Designing an antibody Fv against the glutaredoxin ycf64

The starting design is an antibody Fv modelled with both chains against ycf64, an uncharacterized monothiol glutaredoxin from Porphyra purpurea.

Target: MDIETKKVIEQILDNNKIVLFMKGSKLMPMCGFSNTAIQILNTLNTDYFTYDILENENIRQAIKEHSSWPTIPQLYINREFVGGADIMLELFEQGELQAQVETLLAA

Starting design: VH: QVQLVQSGAEVKKPGASVKVSCKASGYTGSVQIDHWVRQAPGQGLEWMGWILLRYGTANYAQKVQGRVTMTADTSTSTAYMDLRSLRSDDTAVYYCARYDKYDFMFVWGQGTTVTVSS VL: DIVMTQTPLSLSVTPGQPASISCKSSQSLEDFDADTDLYWYLQKPGQPPQLLIYEVSKRASGVPDRFSGSGSGTDFTLKISRVEAEDVGIYYCMQLDDTVFTFGQGTKVEIK

The two are predicted to dock like this:
């Protein structure tokens, strides 16, 4: 990962408590997994930042290296990688994702 | 580089259980997912499920649902696959696999042969 | 559920000749992250699968340039420009559906 790409990722994670790297935007997700991730986050009624990795191939590859995770989307809470769409759905069904967001907002 | 080392071969009778271990060395990031795949003699690769080590959460393939439990010990970087109520068609080589960020690929363990014979 | 279908299921190849293996998905991978969703593995006898190709067309480290991957949508191909004796084994395509592995049936490659 080059230094400029690393700086962009670090800036996004530093400036936002909840970050979703996704294909497309909140209003126009470009794949089914990104749409699932958006639907879960919208149910939580919390502010979150999205980055459309289709806009920058360097960031698309670098975020996979950063997280050690091969696919998009990727959810970050308080700078920590949480998972992709399937992990988000499992954690949501268990109430764990709601608890993490609740803990973050209480701090 | 991640390396995955699995436990040794097992011979079991029908109705018994087997627990296969998979120990990672090298990089073990904060969020890790281990996949389990098996291969019966002369057959193709069959995905069994995954475990998310950080939360202990697992998802299982339908064919083995109800008979498999995947667990992890993060202090030793070891994942476990416990298959119960063994049948002869569970005879297979069992592999674990983990994504390695440095090579953008899944690293596979060496395999564990489980033989179920009556 | 995505089904991955490989053809042919078996190949007998004269050394030095090309080989081509097809992998077809039941749904377009363009609706998913296709550049990370498709892998090609070689499994030599008695060994775990070893990676040849990731993200449709990228060769893994140490894989000779006689191996190439291509494709999009539902149709993917692995080509070996000149088959060598060490290339014998079973070739699998694999699709990664976020967290679920889906394998093709395998293609056995043998030397005539």
């Amino acid at each position: 990962m080059d230094i400029e790409t690393k700086k962009v990722i670090e800036q996004i994670l530093d400036n936002n408590k909840i970050v979703l790297f996704m294909k497309g935007s909140k209003l126009m997700p470009m794949c089914g997994f990104s749409n699932t991730a958006i639907q879960i986050l919208n149910t939580l009624n919390t502010d979150y930042f999205t980055y459309d990795i289709l806009e920058n191939e360097n960031i698309r590859q670098a975020i996979k290296e950063h997280s050690s995770w091969p696919t998009i989307p990727q959810l970050y809470i308080n700078r920590e990688f949480v998972g992709g769409a399937d992990i988000m759905l499992e954690l949501f069904e268990q109430g764990e994702l709601q608890a993490q967001v609740e803990t973050l907002l209480a701090a | 580089q991640v390396q995955l080392v699995q436990s040794g071969a097992e011979v079991k009778k029908p109705g018994a259980s087997v627990k296969v271990s998979c120990k990672a060395s090298g990089y073990t990031g904060s969020v890790q997912i281990d996949h389990w795949v098996r291969q019966a003699p002369g057959q193709g690769l069959e995905w069994m499920g995954w475990i998310l080590l950080r939360y202990g959460t697992a998802n299982y393939a339908q064919k083995v649902q109800g008979r498999v439990t995947m667990t992890a010990d993060t202090s030793t970087s070891t994942a476990y696959m416990d298959l119960r109520s063994l049948r002869s068609d569970d005879t297979a080589v069992y592999y674990c696999a983990r994504y390695d960020k440095y090579d953008f690929m899944f690293v596979w363990g060496q395999g564990t042969t489980v033989t179920v014979s009556s | 559920d995505i089904v991955m279908t490989q053809t042919p299921l078996s190949l007998s190849v004269t050394p030095g000749q090309p080989a081509s293996i097809s992998c077809k998905s039941s749904q377009s991978l363009e609706d998913f992250d296709a550049d990370t969703d498709l892998y090609w593995y070689l499994q030599k006898p008695g060994q775990p699968p070893q990676l040849l190709i990731y993200e449709v067309s990228k060769r893994a480290s140490g894989v000779p340039d006689r191996f190439s991957g291509s494709g999009s949508g539902t149709d993917f191909t692995l080509k070996i420009s000149r088959v060598e004796a060490e290339d014998v084994g079973i070739y699998y395509c694999m699709q990664l559906d976020d967290t679920v592995f889906t394998f093709g049936q395998g293609t056995k490659v043998e030397i005539k």

Numbering runs sequentially along each chain. Heavy CDR-H2 lies against target Ile87, Glu90 and Leu91, while CDR-H3 covers target Glu65 and the Ser68 to Pro70 loop. Light CDR-L1 aspartates pair with target Arg60 and Lys64, and CDR-L3 reaches target Phe33, Thr71 and Asp86. Every structure, gain, loss and neutral effect here is computed rather than measured.

1. What does heavy p.Leu52Tyr + heavy p.Thr57Ile do to the starting design? Prediction: the mutant is a better predicted binder and becomes the working design. In CDR-H2, tyrosine keeps leucine's contact with target Ile87, adds packing against target Val82 and hydrogen-bonds to its backbone. Isoleucine still meets target Glu90 and also reaches Leu91. Both plausibly cover this largely nonpolar patch more fully, though their contributions cannot be separated.

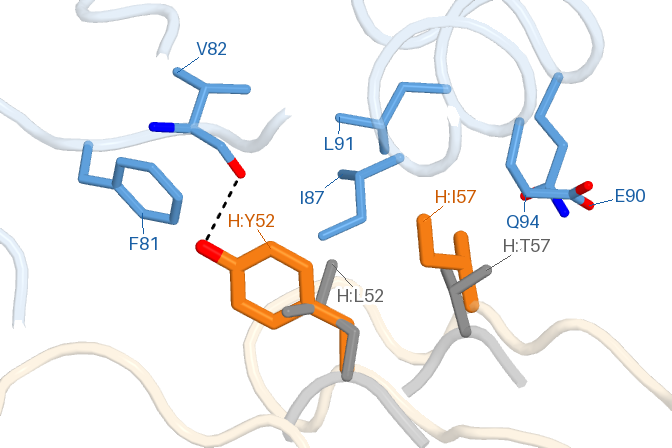
Heavy p.Leu52Tyr + heavy p.Thr57Ile, with old side chains gray, new ones orange and target residues, including Val82, Ile87, Glu90 and Leu91, blue. The close-ups each come from a single predicted structure, whose polar contacts are dashed; the text counts only contacts that most of the models share.

2. How does heavy p.Lys101Ile + light p.Val100Ile fare? Prediction: the modelled interaction gets much weaker, so the working design stays. Heavy Ile101 in CDR-H3 lies against target Glu65 and Ser68, as lysine does, and light position 100 gives up only a glancing contact with target Asp86. Heavy Arg54 loses a hydrogen bond to the target Phe81 backbone, but these modest changes do not explain so large a drop.

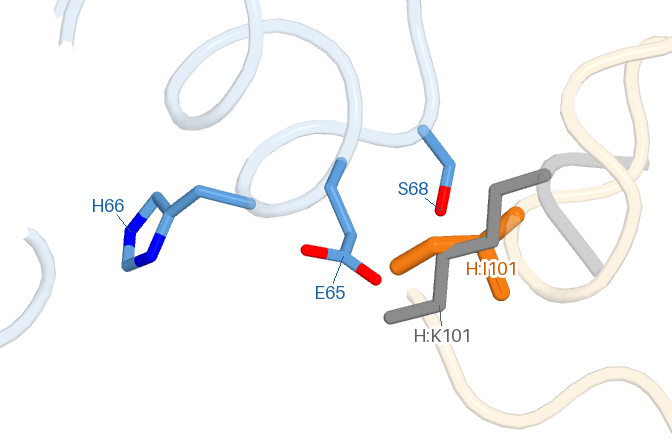
Heavy p.Lys101Ile beside target Glu65, His66 and Ser68.

3. What follows from heavy p.Ala58Arg + light p.Asp98Arg? Prediction: the pair is predicted to be severely damaging and is dropped. Heavy Ala58 only grazes target Glu90, whereas light Asp98 in CDR-L3 hydrogen-bonds to the backbone of target Ala85 and Asp86. Backbone amides suit a carboxylate, and arginine probably cannot take its place. The mutant cannot be placed reliably, so its contacts are unknown.

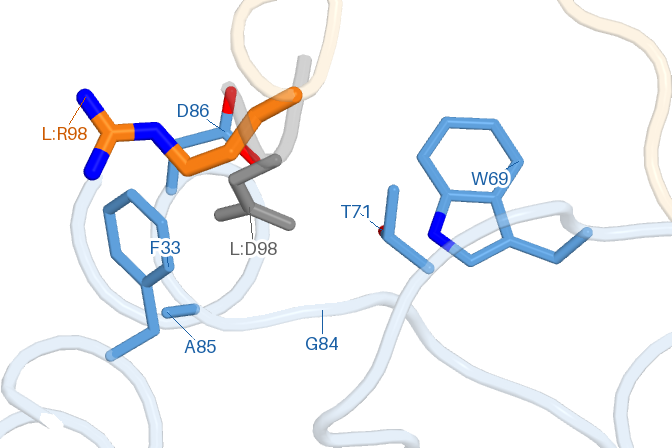
Light p.Asp98Arg with target Phe33, Thr71, Ala85 and Asp86.

4. Does heavy p.Tyr27Ser + heavy p.Trp50Thr help or hurt? Prediction: this is a poorer predicted binder and is not kept. Heavy Tyr27 brushes target Ser68 and heavy Trp50 rests on target Ile87, while neither small replacement holds a contact. The Fv shifts, and light Asp33 loses its salt bridge to target Arg60. The cost may lie in this wider rearrangement.

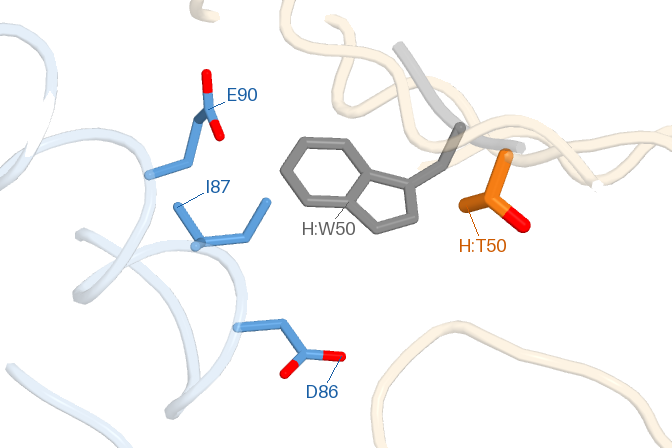
Heavy p.Trp50Thr near target Asp86, Ile87 and Glu90.

5. What about heavy p.Lys101Tyr + light p.Thr99Lys? Prediction: predicted binding is weaker, leaving the working design unchanged. Tyrosine keeps lysine's contacts and adds target Lys64 and a hydrogen bond to the target Gln61 backbone. Light Lys99, however, lacks threonine's side-chain hydrogen bond to target Asp86 and its packing against Trp69 and Ile87. Losing that compact fit may outweigh the additions.

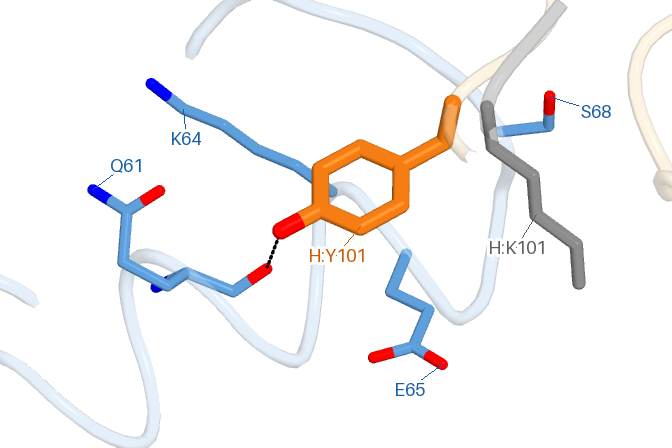
Heavy p.Lys101Tyr with target Gln61, Lys64, Glu65 and Ser68.

6. How does heavy p.Tyr52Leu + light p.Phe32Tyr + light p.Asp97Leu compare? Prediction: it is inferior by the score and is set aside. Both light positions still touch target Phe33. Heavy Leu52 retains target Ile87 but loses the packing and hydrogen bond at Val82, a plausible source of the decline, although three substitutions arrive together.

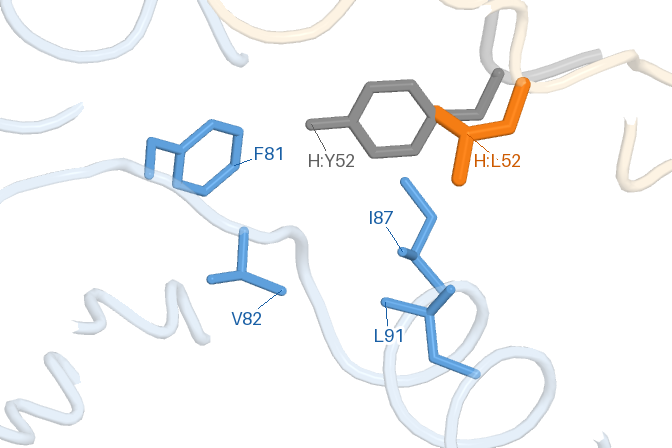
Heavy p.Tyr52Leu beside target Phe81, Val82, Ile87 and Leu91.

7. What happens with heavy p.Ile57Trp + heavy p.Tyr99Phe + heavy p.Lys101His? Prediction: the mutant is a far poorer predicted binder and is discarded. No dependable arrangement of the complex emerges. Tryptophan might crowd target Glu90 and Leu91, where isoleucine fits, and phenylalanine removes a hydroxyl from the ring lying on target Ser68, Trp69 and Pro70. No single substitution can be blamed.

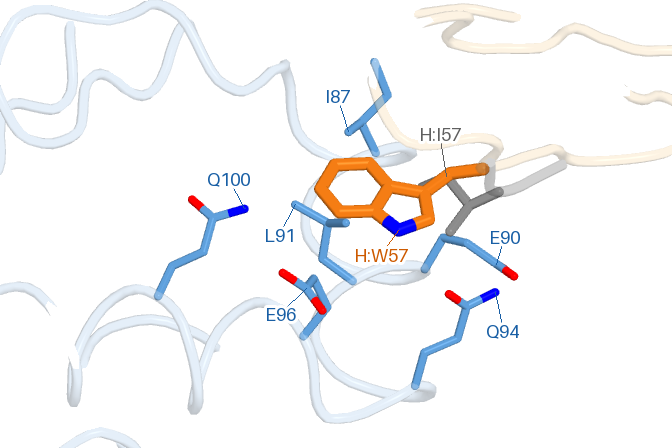
Heavy p.Ile57Trp with target Ile87, Glu90, Leu91 and Gln94.

8. Where does heavy p.Lys101Ile + light p.Asp33Ser land? Prediction: predicted binding is about the same, and the working design stands. Isoleucine preserves the contacts with target Glu65 and Ser68. Uncharged serine gives up salt bridges to target Arg60 and Lys64, while heavy CDR-H1 gains contacts with target Ser67, Trp69 and Ile87, which may compensate.

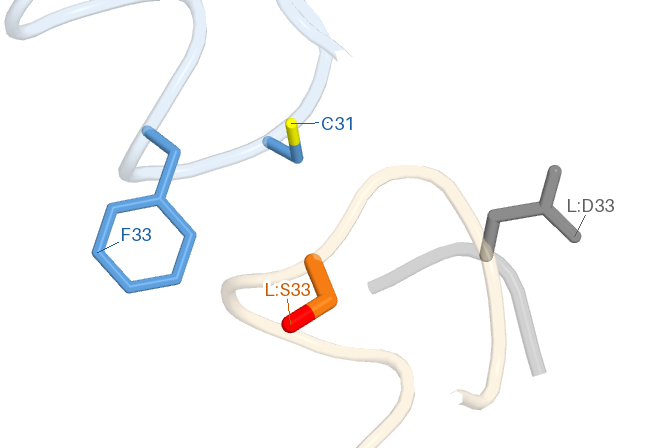
Light p.Asp33Ser near target Cys31 and Phe33, with the old binder laid onto the new pose.

9. What is the effect of heavy p.Tyr52Asn + heavy p.Ile57Val? Prediction: the modelled interaction gets far weaker, and neither substitution is retained. Asparagine only skims target Val82 and Ile87, without tyrosine's hydrogen bond. Valine keeps target Leu91 but loses Glu90. Shorter side chains seem unable to span this patch.

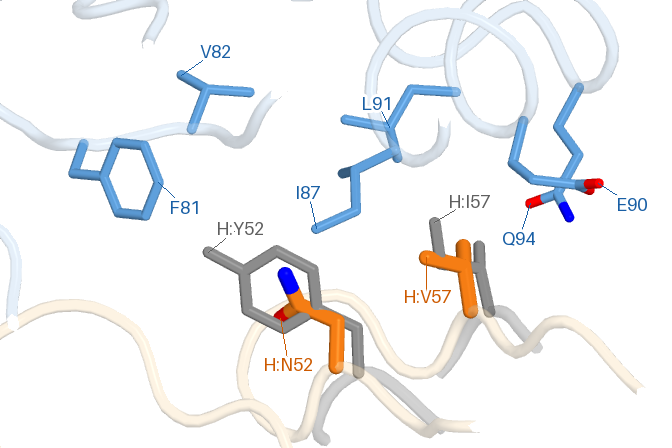
Heavy p.Tyr52Asn + heavy p.Ile57Val with target Val82, Ile87, Glu90 and Leu91.

10. How does heavy p.Tyr102Asp + heavy p.Phe104Lys + light p.Asp37Leu perform? Prediction: predicted binding is stronger, and all three enter the working design. None of the old residues holds a steady target contact. Heavy Asp102 still has none, heavy Lys104 grazes target Gln61, and light Leu37 brushes target Pro70 and Thr71. Elsewhere, heavy Tyr52 and light Asp33 gain hydrogen bonds to the target backbone at Phe81 and Ile72, respectively. The benefit may be indirect, through how the loops settle.

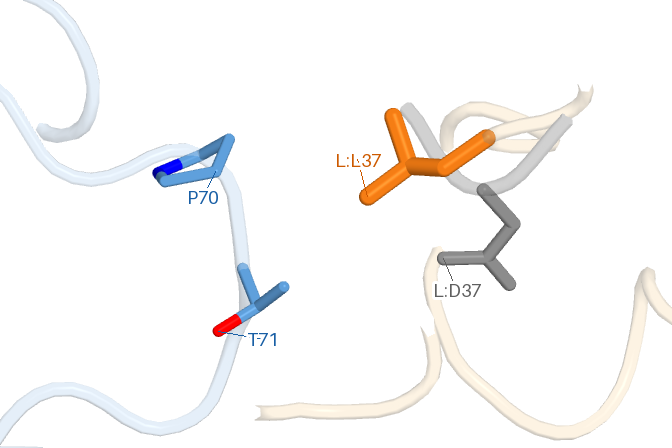
Light p.Asp37Leu beside target Pro70 and Thr71.

11. What comes of heavy p.Lys101Ile + light p.Asp97Glu + light p.Asp98Glu? Prediction: the set is predicted to be tolerated, with no clear gain, and is not adopted. Heavy Ile101 keeps lysine's partners, light Glu97 stays on target Phe33, and light Glu98 still bonds to the backbone of target Ala85 and Asp86. A longer side chain apparently fits here when the carboxylate survives.

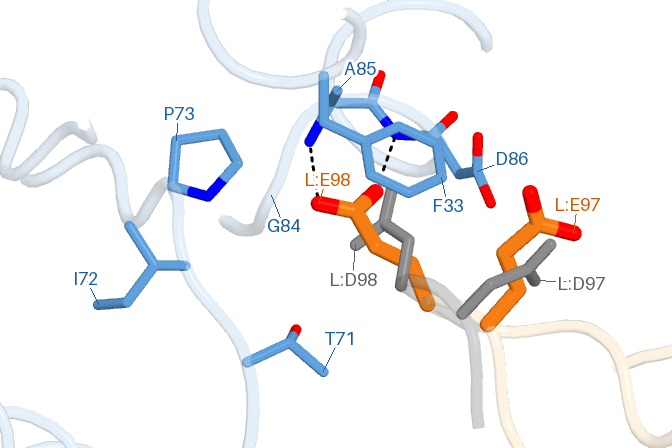
Light p.Asp97Glu + light p.Asp98Glu with target Phe33, Gly84, Ala85 and Asp86.

12. How does heavy p.Ile33Met + heavy p.Trp50Met + light p.Asp31Ile turn out? Prediction: the modelled interaction is essentially unchanged, so the working design remains. Heavy Met33 keeps target Trp69, but heavy Met50 trades tryptophan's packing against target Ile87 and Glu90 for a faint touch on Ile87. Light Ile31 gains a backbone-to-backbone hydrogen bond with target Gly32. Gains and losses may cancel.

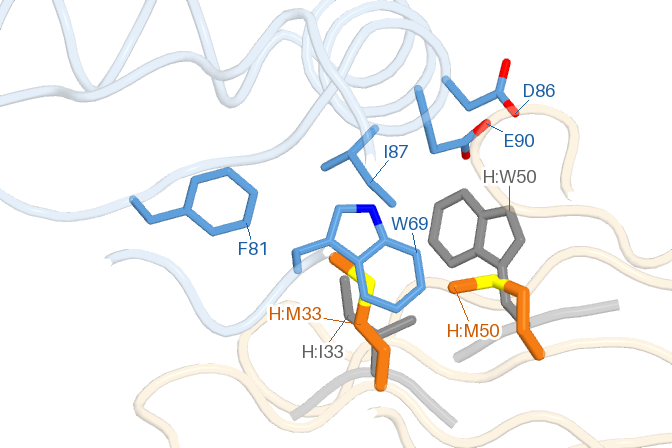
Heavy p.Ile33Met + heavy p.Trp50Met near target Trp69, Ile87 and Glu90.

13. Does heavy p.Lys101Pro + light p.Phe32Tyr change things? Prediction: it is predicted to be damaging and is left behind. Either light-chain ring meets target Phe33. Proline keeps target Ser68 but loses Glu65, and heavy Tyr52 and Arg54 lose their bonds to the target Phe81 backbone. Proline may constrain CDR-H3 unfavorably, though light Tyr32 also appears in mutant 6 and could contribute.

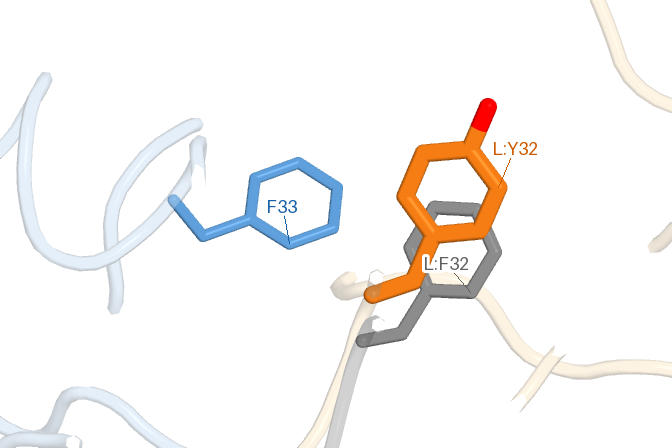
Light p.Phe32Tyr beside target Phe33.

14. What does heavy p.Arg54Lys + heavy p.Lys101Ile do? Prediction: the mutant is slightly superior by the score and becomes the working design. Heavy Lys54 keeps the salt bridge to target Glu80 but lacks arginine's bond to the Phe81 backbone. Isoleucine again meets target Glu65 and Ser68, suggesting that this contact needs no positive charge. New packing of heavy Trp50 against target Asp86 and light Asp35 against target Arg60 may help, but the contacts do not clearly explain the small gain.

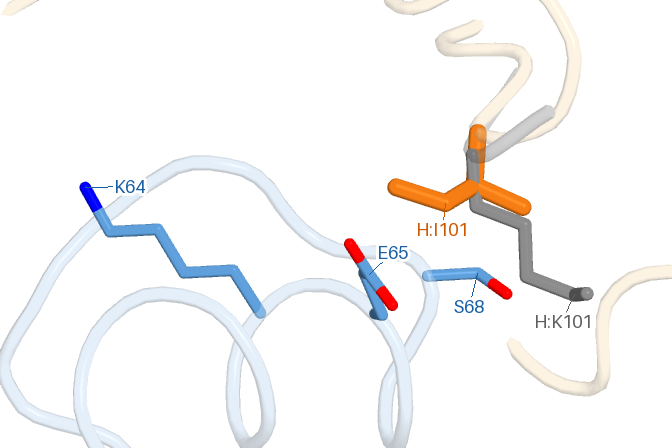
Heavy p.Lys101Ile with target Lys64, Glu65 and Ser68.

15. How does heavy p.Val31Trp + light p.Asp35Tyr fare? Prediction: predicted binding is much weaker, and the pair is not kept. Tryptophan contacts target Phe81, as valine does. Tyrosine reaches target Glu57 and Gln61 but forfeits aspartate's salt bridges to Arg60 and Lys64. Losing that charge pairing is a likely cost, although the added heavy-chain bulk may also matter.

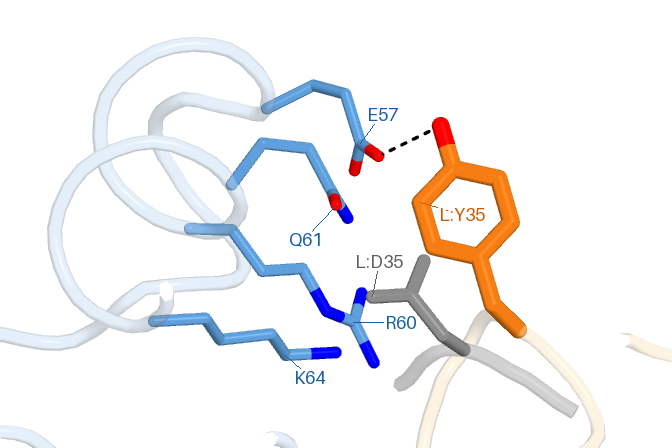
Light p.Asp35Tyr with target Glu57, Arg60, Gln61 and Lys64.

The best design overall combines mutants 1, 10 and 14. It is a far better predicted binder than the start, with a confidently modelled interface.

Final design: VH: QVQLVQSGAEVKKPGASVKVSCKASGYTGSVQIDHWVRQAPGQGLEWMGWIYLKYGIANYAQKVQGRVTMTADTSTSTAYMDLRSLRSDDTAVYYCARYDIDDKMFVWGQGTTVTVSS VL: DIVMTQTPLSLSVTPGQPASISCKSSQSLEDFDADTLLYWYLQKPGQPPQLLIYEVSKRASGVPDRFSGSGSGTDFTLKISRVEAEDVGIYYCMQLDDTVFTFGQGTKVEIK

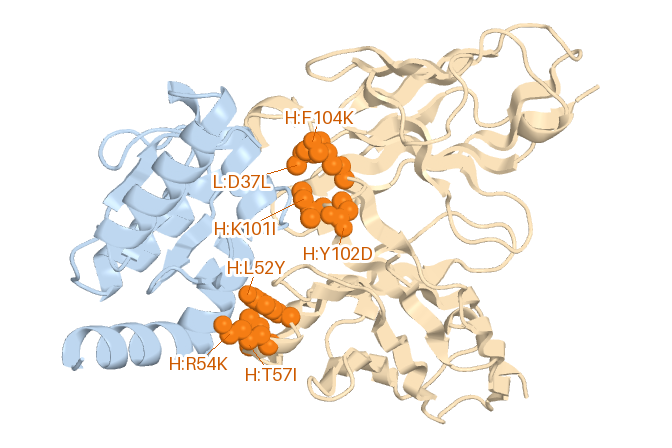
The whole final complex, with the target pale blue, the binder pale orange and side chains that differ from the start as orange spheres.

What does this target want from a binder? Because substitutions always come in groups, preferences at single positions are inferences. On the heavy chain, the predictions favor Tyr52 and Ile57 over target Val82, Ile87, Glu90 and Leu91, combining nonpolar coverage with a hydrogen bond to the target backbone. The best design also keeps aromatic heavy Trp50, Tyr55 and Tyr99, and a positive charge at heavy 54 facing target Glu80. Heavy 101 accommodates lysine or isoleucine, with results that depend on the accompanying substitutions.

On the light chain, the predictions favor Asp35 facing target Arg60 and Lys64, a carboxylate at light 98 for the backbone of target Ala85 and Asp86, and compact, hydroxyl-bearing light Thr99. Light Phe32 rests on target Phe33, and light Leu37 on target Thr71. The predictions disfavor combinations that shrink heavy 52, put valine or tryptophan at heavy 57, place proline at heavy 101, remove the charge at light 35, or bring long, positive side chains to light 98 or 99.